# Side-chain swaps in an antibody Fv against a Bifidobacterium response regulator

Target, a Bifidobacterium response regulator transcription factor (possibly one domain of it): MSTRDLHRAIHAVADGDAVLTPRITAELINRDRAYARHEVSDPQARQQLDKLTPREYEIAGLIAQGLSNREIAQRLTLETTSVRRYVSRILDKTGLRDRTQIVITWFQAGMSD

Starting antibody Fv: VH: QVQLQESGPGLVKPSETLSLTCTVSGFSVSDSGGHWVRQAPGKGLEWLGVIKRYGITRYNTPFTSRLTISVDTSKNQFSLKLSSVTAADTAVYYCARLSILDPSHWGQGTLVTVSS VL: EIVLTQSPDFQSVTPKEKVTITCRASQSVRFLLHWYQQKPDQSPKLLIKHASSLESGIPSRFSGSGSGTDFTLTINSLEAEDAATYYCQQMYSYPYTFGQGTKLEIK

Predicted structure:
Amino acid sequence: MSTRDLHRAIHAVADGDAVLTPRITAELINRDRAYARHEVSDPQARQQLDKLTPREYEIAGLIAQGLSNREIAQRLTLETTSVRRYVSRILDKTGLRDRTQIVITWFQAGMSD
Amino acid sequence: QVQLQESGPGLVKPSETLSLTCTVSGFSVSDSGGHWVRQAPGKGLEWLGVIKRYGITRYNTPFTSRLTISVDTSKNQFSLKLSSVTAADTAVYYCARLSILDPSHWGQGTLVTVSS
Amino acid sequence: EIVLTQSPDFQSVTPKEKVTITCRASQSVRFLLHWYQQKPDQSPKLLIKHASSLESGIPSRFSGSGSGTDFTLTINSLEAEDAATYYCQQMYSYPYTFGQGTKLEIK
Repeated sequence: MSTRDLHRAIHAVADGDAVLTPRITAELINRDRAYARHEVSDPQARQQLDKLTPREYEIAGLIAQGLSNREIAQRLTLETTSVRRYVSRILDKTGLRDRTQIVITWFQAGMSD
Repeated sequence: QVQLQESGPGLVKPSETLSLTCTVSGFSVSDSGGHWVRQAPGKGLEWLGVIKRYGITRYNTPFTSRLTISVDTSKNQFSLKLSSVTAADTAVYYCARLSILDPSHWGQGTLVTVSS
Repeated sequence: EIVLTQSPDFQSVTPKEKVTITCRASQSVRFLLHWYQQKPDQSPKLLIKHASSLESGIPSRFSGSGSGTDFTLTINSLEAEDAATYYCQQMYSYPYTFGQGTKLEIK
């Protein structure tokens, strides 16, 4: 996958127009792999996730597993618009710019799965 | 259906290495973390450690020098090695999938006795 | 390390009675506290996740409450099959830890 293709995929995911595929998820984790191997956990990342309600925490974890808003909505028996609102609230509470940052933050916090 | 099954020797001599394997079905070990928990006879549960996605491991403090958890993605297995065992390591050993979102999947457990 | 202290250690109870088991954490674990049931020679079985969410297939007589440091598992009308050892577990920070267990027996 080219760097240009990766950037386009990241932007589409950030807008909620595309899903994190296993390939894109692996690429994001591999780019951050040296950090994960050198750190037990990032206290800043954990502190950000501690701001989330149980439902927001669940949705952030599903995003980190690579699920789309539609898949999350189906899994949790929610409307897709409700999931979109949850994602917006997660970003606002954590100060993260986009959905991709949620994935990175989840792994930096040392979360299993 | 998520299933986990422990396998390995039930008897290990003191000072040797305890080695167990967890065979998994219903999910890929590359997609989810694998945990080890043990329970000494008549005692409570003790978390030993985890191997997470991409090979990241975390071990409970008393075991950091003796414990190795590893994964074989081609066989969909993860494994435990505990070196320099003593009688205090006699326990039922469980493998488990204890994700933050779904901490419900346990193997049936296997008794390992450390005896000379 | 976060220590979980359960109370009581042991209780002998009559069927149909309400049973309350408490779990106190040495520091906040927020909502990341789970309850397991373990019968002799069996692996632990998840009852309640995230302090209060009833796991699918678990009878509604089981409920969980609390957050932060103080948590409660309640069995509203005890059945004979509920004789078991109960454990709380936190998954807020490594190392993950369990309470010492609460053994329930039927009178």

Binder residues carry H: for the heavy chain or L: for the light, and unprefixed residues are the target's. Numbering runs sequentially along each chain, without an antibody scheme.

The site combines helices and loops. Initially, the light chain meets Arg46, Asp50, Leu52, Pro54 and Tyr57. CDR-H3 rests against Tyr57, Glu58, Leu62 and Met111, while the other heavy loops reach Ile29, Arg33, Val40 and the terminal Asp113. All structures and binding outcomes here are computed, not measured.

## Trial 1

What is the net effect of serine in place of L:Arg30 and phenylalanine in place of L:Tyr92?

Result: A large predicted loss in binding, so the starting design remains the current lead. L:Arg30 hydrogen-bonds to the Asp50 and Leu52 backbones, and L:Tyr92 to Asp50. Losing arginine's reach and tyrosine's hydroxyl may undo these bonds, but the variant cannot be placed reliably.

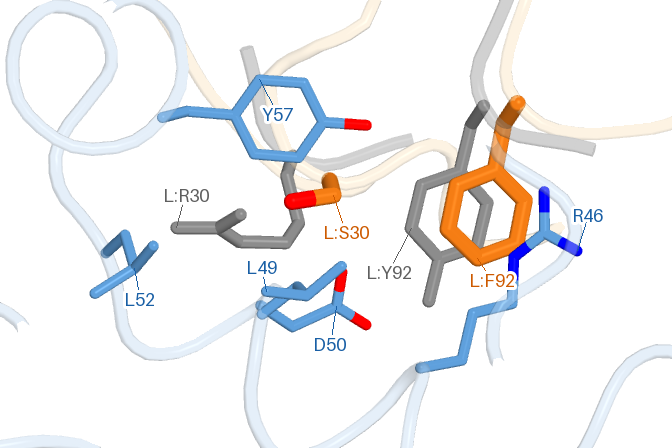
Swaps to L:Ser30 and L:Phe92 near Arg46, Asp50 and Leu52, with old side chains gray, new ones orange and target residues blue. In every panel, a dashed line is a polar contact in that particular model; the description keeps to bonds found in a majority of the models.

## Trial 2

Do isoleucine in place of H:Lys52, lysine in place of H:Tyr54 and valine in place of L:Phe31 damage the interface?

Result: Yes, predicted binding suffers greatly. In the current lead, H:Tyr54 lies against Ile29 and L:Phe31 against Pro54 and Tyr57, while H:Lys52 grazes Gly110 through Ser112. No dependable pose emerges, perhaps because two packing rings disappear.

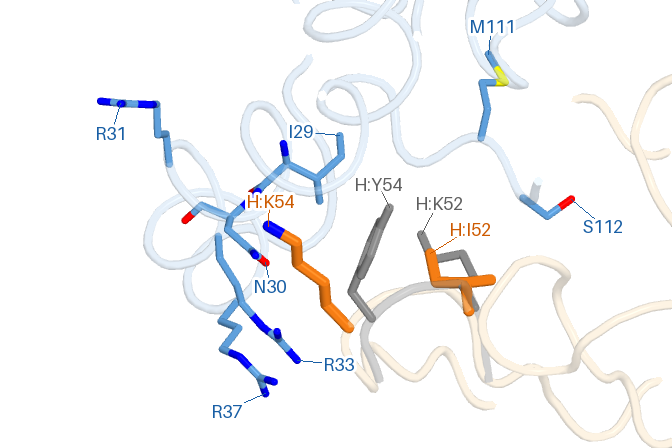
Swaps to H:Ile52 and H:Lys54, overlaid on the earlier pose near Ile29, Arg33 and Ser112.

## Trial 3

Do histidine in place of H:Gly33, tyrosine in place of L:Phe31 and glutamine in place of L:Tyr92 improve recognition?

Result: No, predicted recognition worsens sharply. The original residues supply a backbone hydrogen bond to Asp113 and ring packing against Pro54, Tyr57 and Asp50. Added bulk or polarity could disturb these, though the new contacts are uncertain.

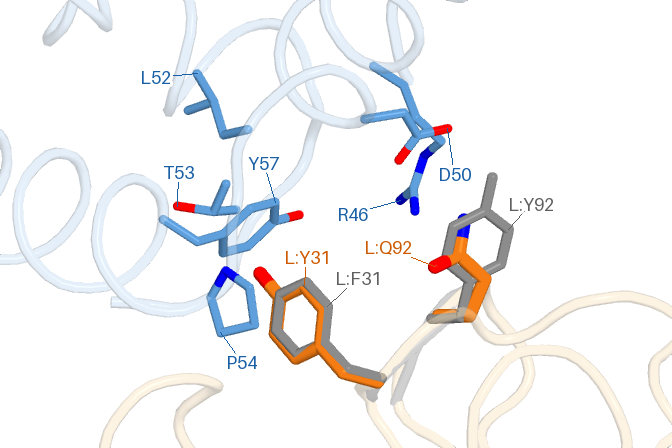
Swaps to L:Tyr31 and L:Gln92, overlaid on the earlier pose near Asp50, Pro54 and Tyr57.

## Trial 4

How does binding change with isoleucine in place of L:Phe31 and glutamine in place of L:Tyr94?

Result: A large net loss is predicted, with no trustworthy pose. L:Tyr94 only skims Gly110 and Ser112, so suspicion falls on L:Ile31, whose branched shape may fit Pro54 and Tyr57 less well than a flat ring.

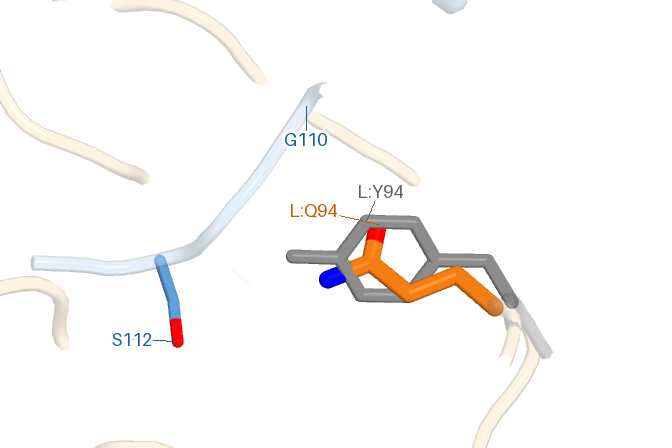
The swap to L:Gln94, overlaid on the earlier pose beside Gly110 and Ser112.

## Trial 5

Do serine in place of H:Tyr54 and leucine in place of H:Ile56 harm the interface?

Result: No, binding is predicted to benefit, and this becomes the current lead. H:Ser54 rests against Arg33, giving up tyrosine's Ile29 contact and backbone bond to Arg33. H:Leu56 reaches Ala36, a nonpolar partner that isoleucine lacks.

The pose also shifts: H:Arg53 bonds backbone to backbone with Asp113 as H:Gly33 loses its bond there, H:Leu101 gains Tyr57, and L:Phe31 gains Thr53. This resettling may contribute to the gain.

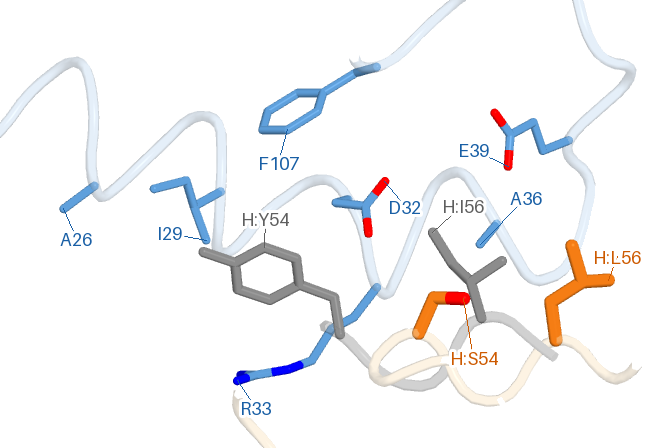
Swaps to H:Ser54 and H:Leu56 near Ile29, Arg33 and Ala36.

## Trial 6

Do lysine in place of H:Arg53 and asparagine in place of L:Ser93 confer better recognition?

Result: Yes, predicted recognition improves, and both swaps carry forward. L:Asn93 hydrogen-bonds to Arg46, which the shorter serine hardly reaches. H:Lys53 keeps the Asp113 backbone bond, trades Ile29 for Asn30 and loses a salt bridge to Asp32. The new Arg46 bond is a plausible cause, though neither swap is tested alone.

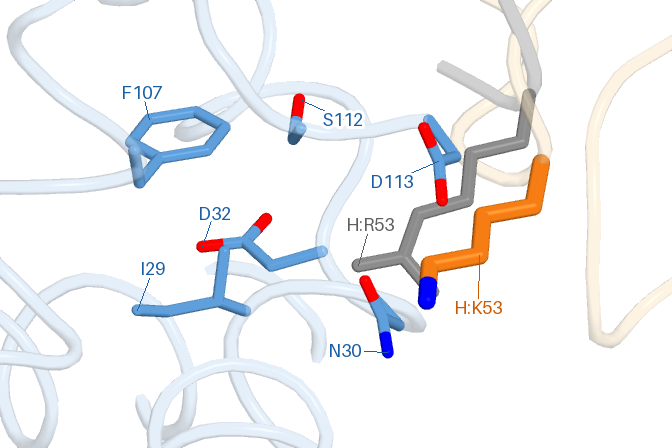
The swap to H:Lys53 near Asn30, Asp32 and Asp113.

## Trial 7

What is the net effect of alanine in place of H:Gly33 and arginine in place of H:Lys53?

Result: A net loss in predicted binding. Alanine presses against Asp113, which glycine only brushes, and arginine adds a hydrogen bond to its backbone while leaving Asn30. These contacts do not clearly explain the loss.

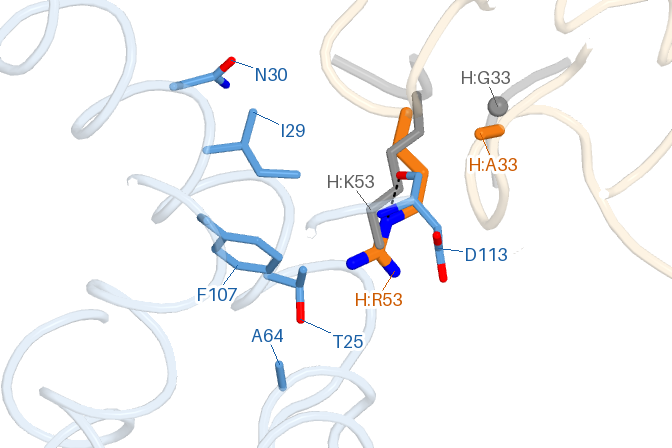
Swaps to H:Ala33 and H:Arg53 near Asn30 and Asp113.

## Trial 8

Do histidine in place of H:Lys52 and tyrosine in place of H:Arg58 damage the interface?

Result: Yes, predicted binding suffers badly. H:Lys52 now forms a salt bridge with Glu39 and hydrogen-bonds to the Gly110 and Ser112 backbones. Histidine, shorter and mostly neutral, merely grazes the target, and H:Tyr58 loses arginine's faint contact with Glu39 and Ser41. Rearranged bonds to Asp113 and a new one from H:His35 to Ser112 apparently cannot compensate.

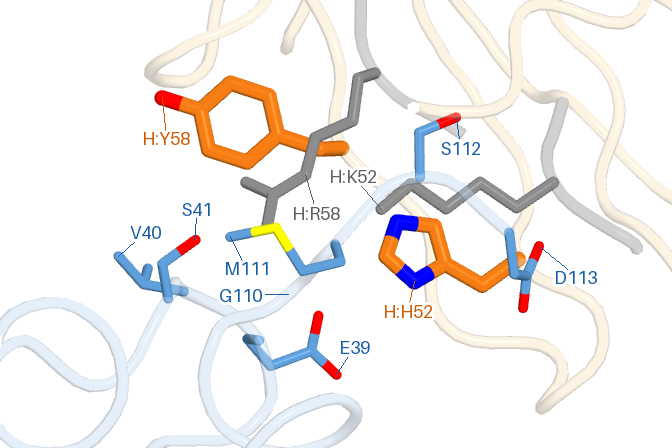
Swaps to H:His52 and H:Tyr58 near Glu39, Gly110 and Ser112.

## Trial 9

Do threonine in place of H:Lys52 and tyrosine in place of L:Phe31 improve recognition?

Result: No, modelled recognition is far worse, and the pose is unresolved. Threonine cannot form the Glu39 salt bridge, and tyrosine's hydroxyl may disturb packing against Thr53, Pro54 and Tyr57.

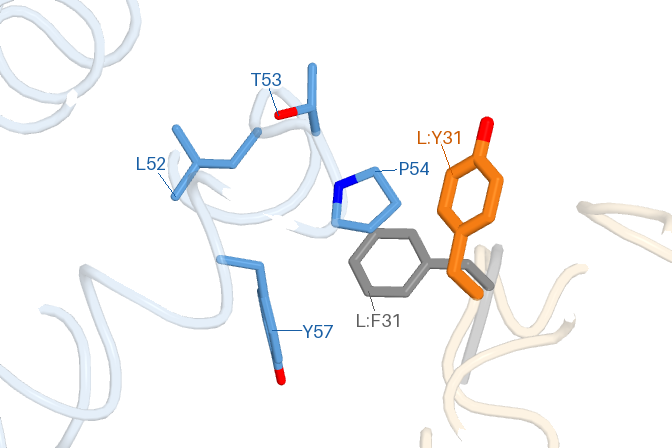
The swap to L:Tyr31, overlaid on the earlier pose near Thr53, Pro54 and Tyr57.

## Trial 10

How does binding respond to threonine in place of H:Lys52, glutamine in place of H:Lys53 and leucine in place of L:Arg30?

Result: A large net loss is predicted. Three positive charges go, including the salt-bridge partners of Glu39 and Asp50. A poorer charge match is plausible, but no reliable pose confirms it.

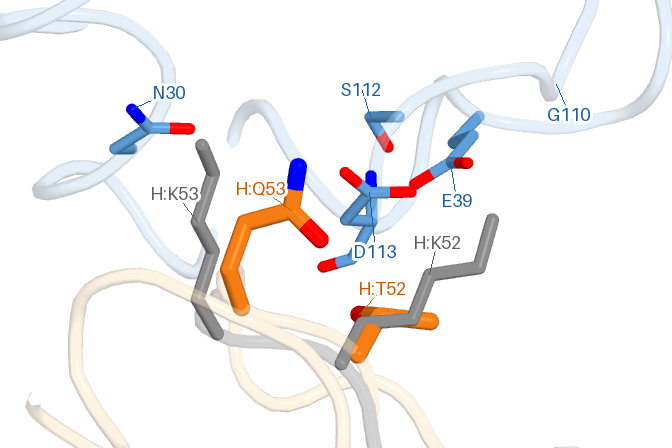
Swaps to H:Thr52 and H:Gln53, overlaid on the earlier pose near Asn30, Glu39 and Asp113.

## Trial 11

Do leucine in place of H:Gly33 and glutamine in place of L:Arg30 harm the interface?

Result: Yes, binding is expected to suffer. Leucine adds contact with Asp113. Glutamine still touches Asp50 but lacks arginine's salt bridge and bonds to the target backbone. Either crowding near Asp113 or the altered Asp50 contact could be responsible.

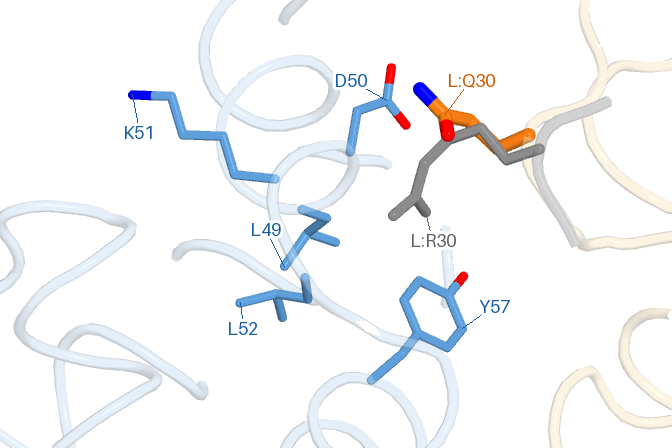
The swap to L:Gln30 near Asp50 and Leu52.

## Trial 12

Do histidine in place of H:Ser99 and glutamine in place of L:Phe31 confer better recognition?

Result: No, predicted recognition falls steeply, leaving the pose in doubt. A polar amide probably substitutes poorly for the ring against Pro54 and Tyr57, and histidine adds bulk where serine just reaches Asp113.

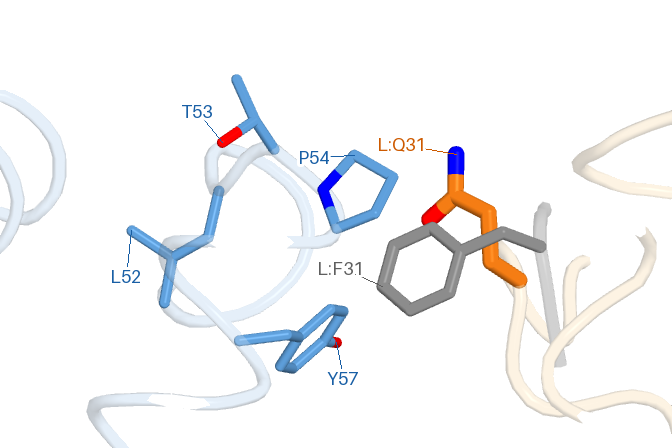
The swap to L:Gln31 near Thr53, Pro54 and Tyr57.

## Trial 13

What is the net effect of arginine in place of H:Ser99, leucine in place of H:Ile100 and methionine in place of L:Phe31?

Result: A large loss in computed binding, without a credible pose. H:Ile100 fits against Tyr57 and Trp106, and L:Phe31 also meets Tyr57. Their replacements stay hydrophobic, so shape may matter, or arginine may be too large beside Asp113.

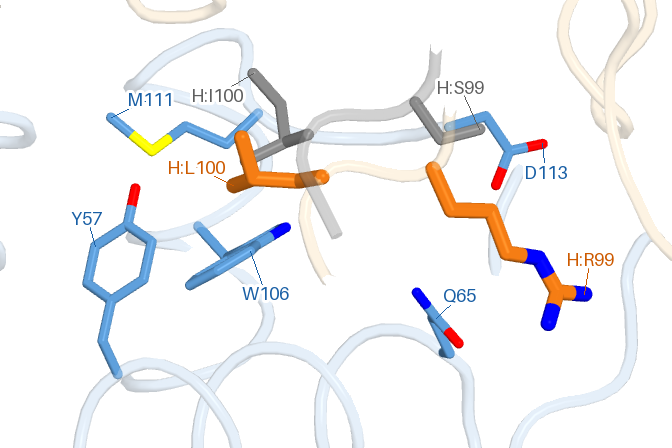
Swaps to H:Arg99 and H:Leu100 near Tyr57, Trp106 and Asp113.

## Trial 14

Do arginine in place of H:Thr57, valine in place of L:Arg30 and leucine in place of L:Tyr94 damage the interface?

Result: No, predicted binding benefits, and all three swaps join the current lead. L:Val30 touches Asp50 without arginine's salt bridge or hydrogen bonds. H:Arg57, like threonine, makes no lasting contact, and L:Leu94 loses a faint one with Gly110. The contacts leave the gain unexplained, but suggest that L:Arg30's polar bonds are dispensable here.

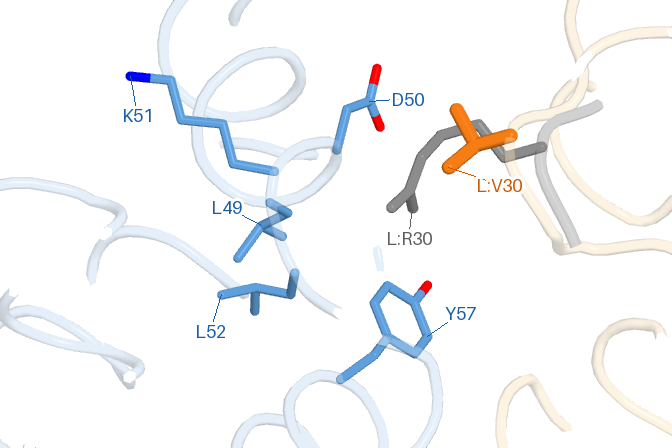
The swap to L:Val30 near Asp50 and Leu52.

## Trial 15

Do glutamate in place of H:Lys53 and aspartate in place of L:Phe31 improve recognition?

Result: No, predicted recognition is much worse, and the binder sits differently. H:Glu53 loses the backbone bonds to Arg33 and Asp113. L:Asp31 touches and hydrogen-bonds to Tyr57 but leaves Thr53 and Pro54. Negative charge probably suits neither acidic Asp113 nor nonpolar Pro54.

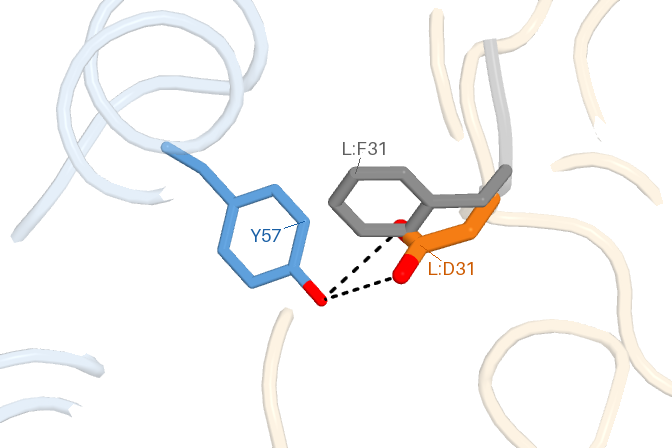
The swap to L:Asp31 beside Tyr57, with the old binder overlaid on the new pose.

## Trial 16

How does binding change with isoleucine in place of L:Phe31 and methionine in place of L:Leu32?

Result: A large net loss is predicted. Both original residues lie against Tyr57, and the variant finds no convincing placement, suggesting that hydrophobicity alone is insufficient there.

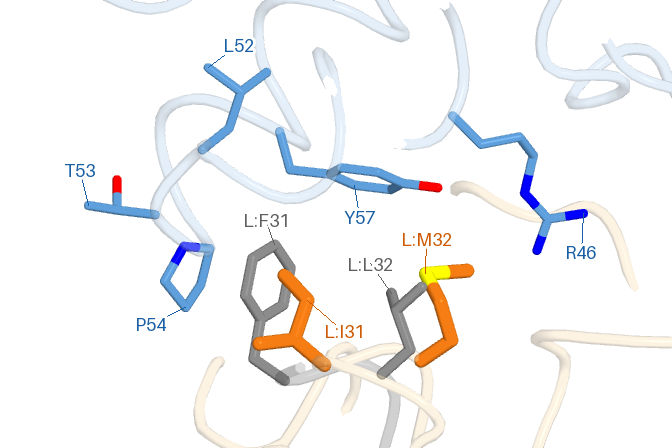
Swaps to L:Ile31 and L:Met32 near Pro54 and Tyr57.

## Trial 17

Do tyrosine in place of H:Ser54 and arginine in place of L:Tyr92 harm the interface?

Result: Yes, predicted binding suffers. L:Arg92 trades tyrosine's packing and Asp50 hydrogen bond for an Asp50 salt bridge, but nearby Arg46 may repel it. H:Tyr54 meets Phe107, whereas serine skims Arg33 and Ala36, and H:Ile100 loses contact with Trp106.

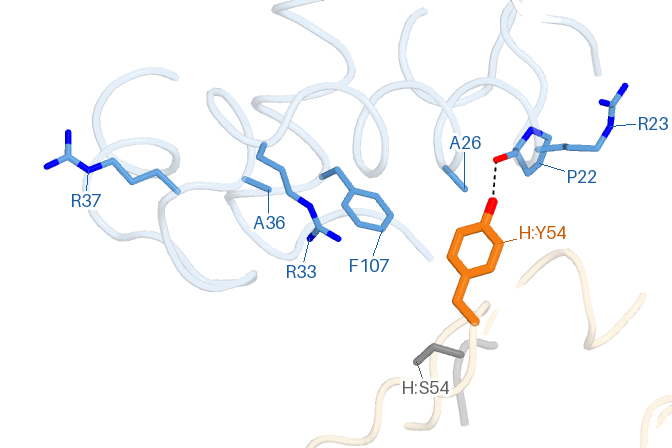
The swap to H:Tyr54 near Arg33, Ala36 and Phe107.

## What this target wants

The best design comes from trial 14 and includes the swaps of trials 5 and 6. Its modelled interface is confident, and its predicted binding far exceeds the starting design's.

Final sequence: VH: QVQLQESGPGLVKPSETLSLTCTVSGFSVSDSGGHWVRQAPGKGLEWLGVIKKSGLRRYNTPFTSRLTISVDTSKNQFSLKLSSVTAADTAVYYCARLSILDPSHWGQGTLVTVSS VL: EIVLTQSPDFQSVTPKEKVTITCRASQSVVFLLHWYQQKPDQSPKLLIKHASSLESGIPSRFSGSGSGTDFTLTINSLEAEDAATYYCQQMYNLPYTFGQGTKLEIK

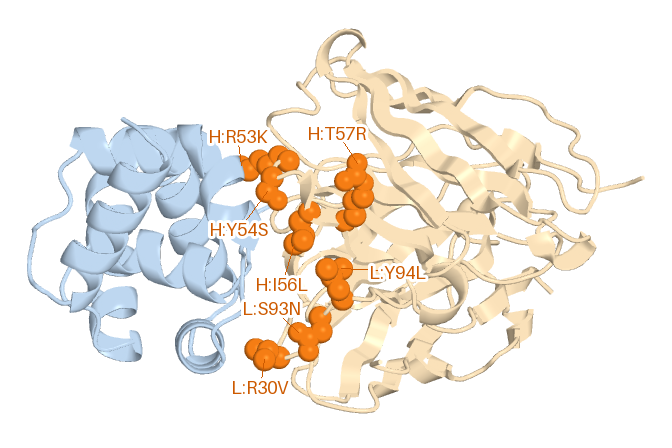
The final complex, with the target pale blue, the binder pale orange and side chains that differ from the start as orange spheres.

Every trial combines swaps, so preferences at single positions are inferences.

The predictions favor a hydrophobic cluster around Tyr57, made of L:Phe31, L:Leu32, H:Ile100 and H:Leu101, with the last two also reaching Trp106. Every variant lacking L:Phe31 fares far worse, even with tyrosine there.

Around the target's C-terminus, they favor long, positive H:Lys52 to link Glu39 and Ser112, with tiny H:Gly33 and H:Lys53 bonding backbone to backbone with Asp113. At Arg46 and Asp50, they favor the neutral hydrogen bonders L:Tyr92 and L:Asn93, with compact L:Val30 alongside. Small H:Ser54 paired with H:Leu56 suits the edge near Arg33 and Ala36.

The predictions argue against replacing L:Phe31 or H:Lys52, enlarging H:Gly33 or H:Ser99, and placing like charges beside Arg46 or Asp113.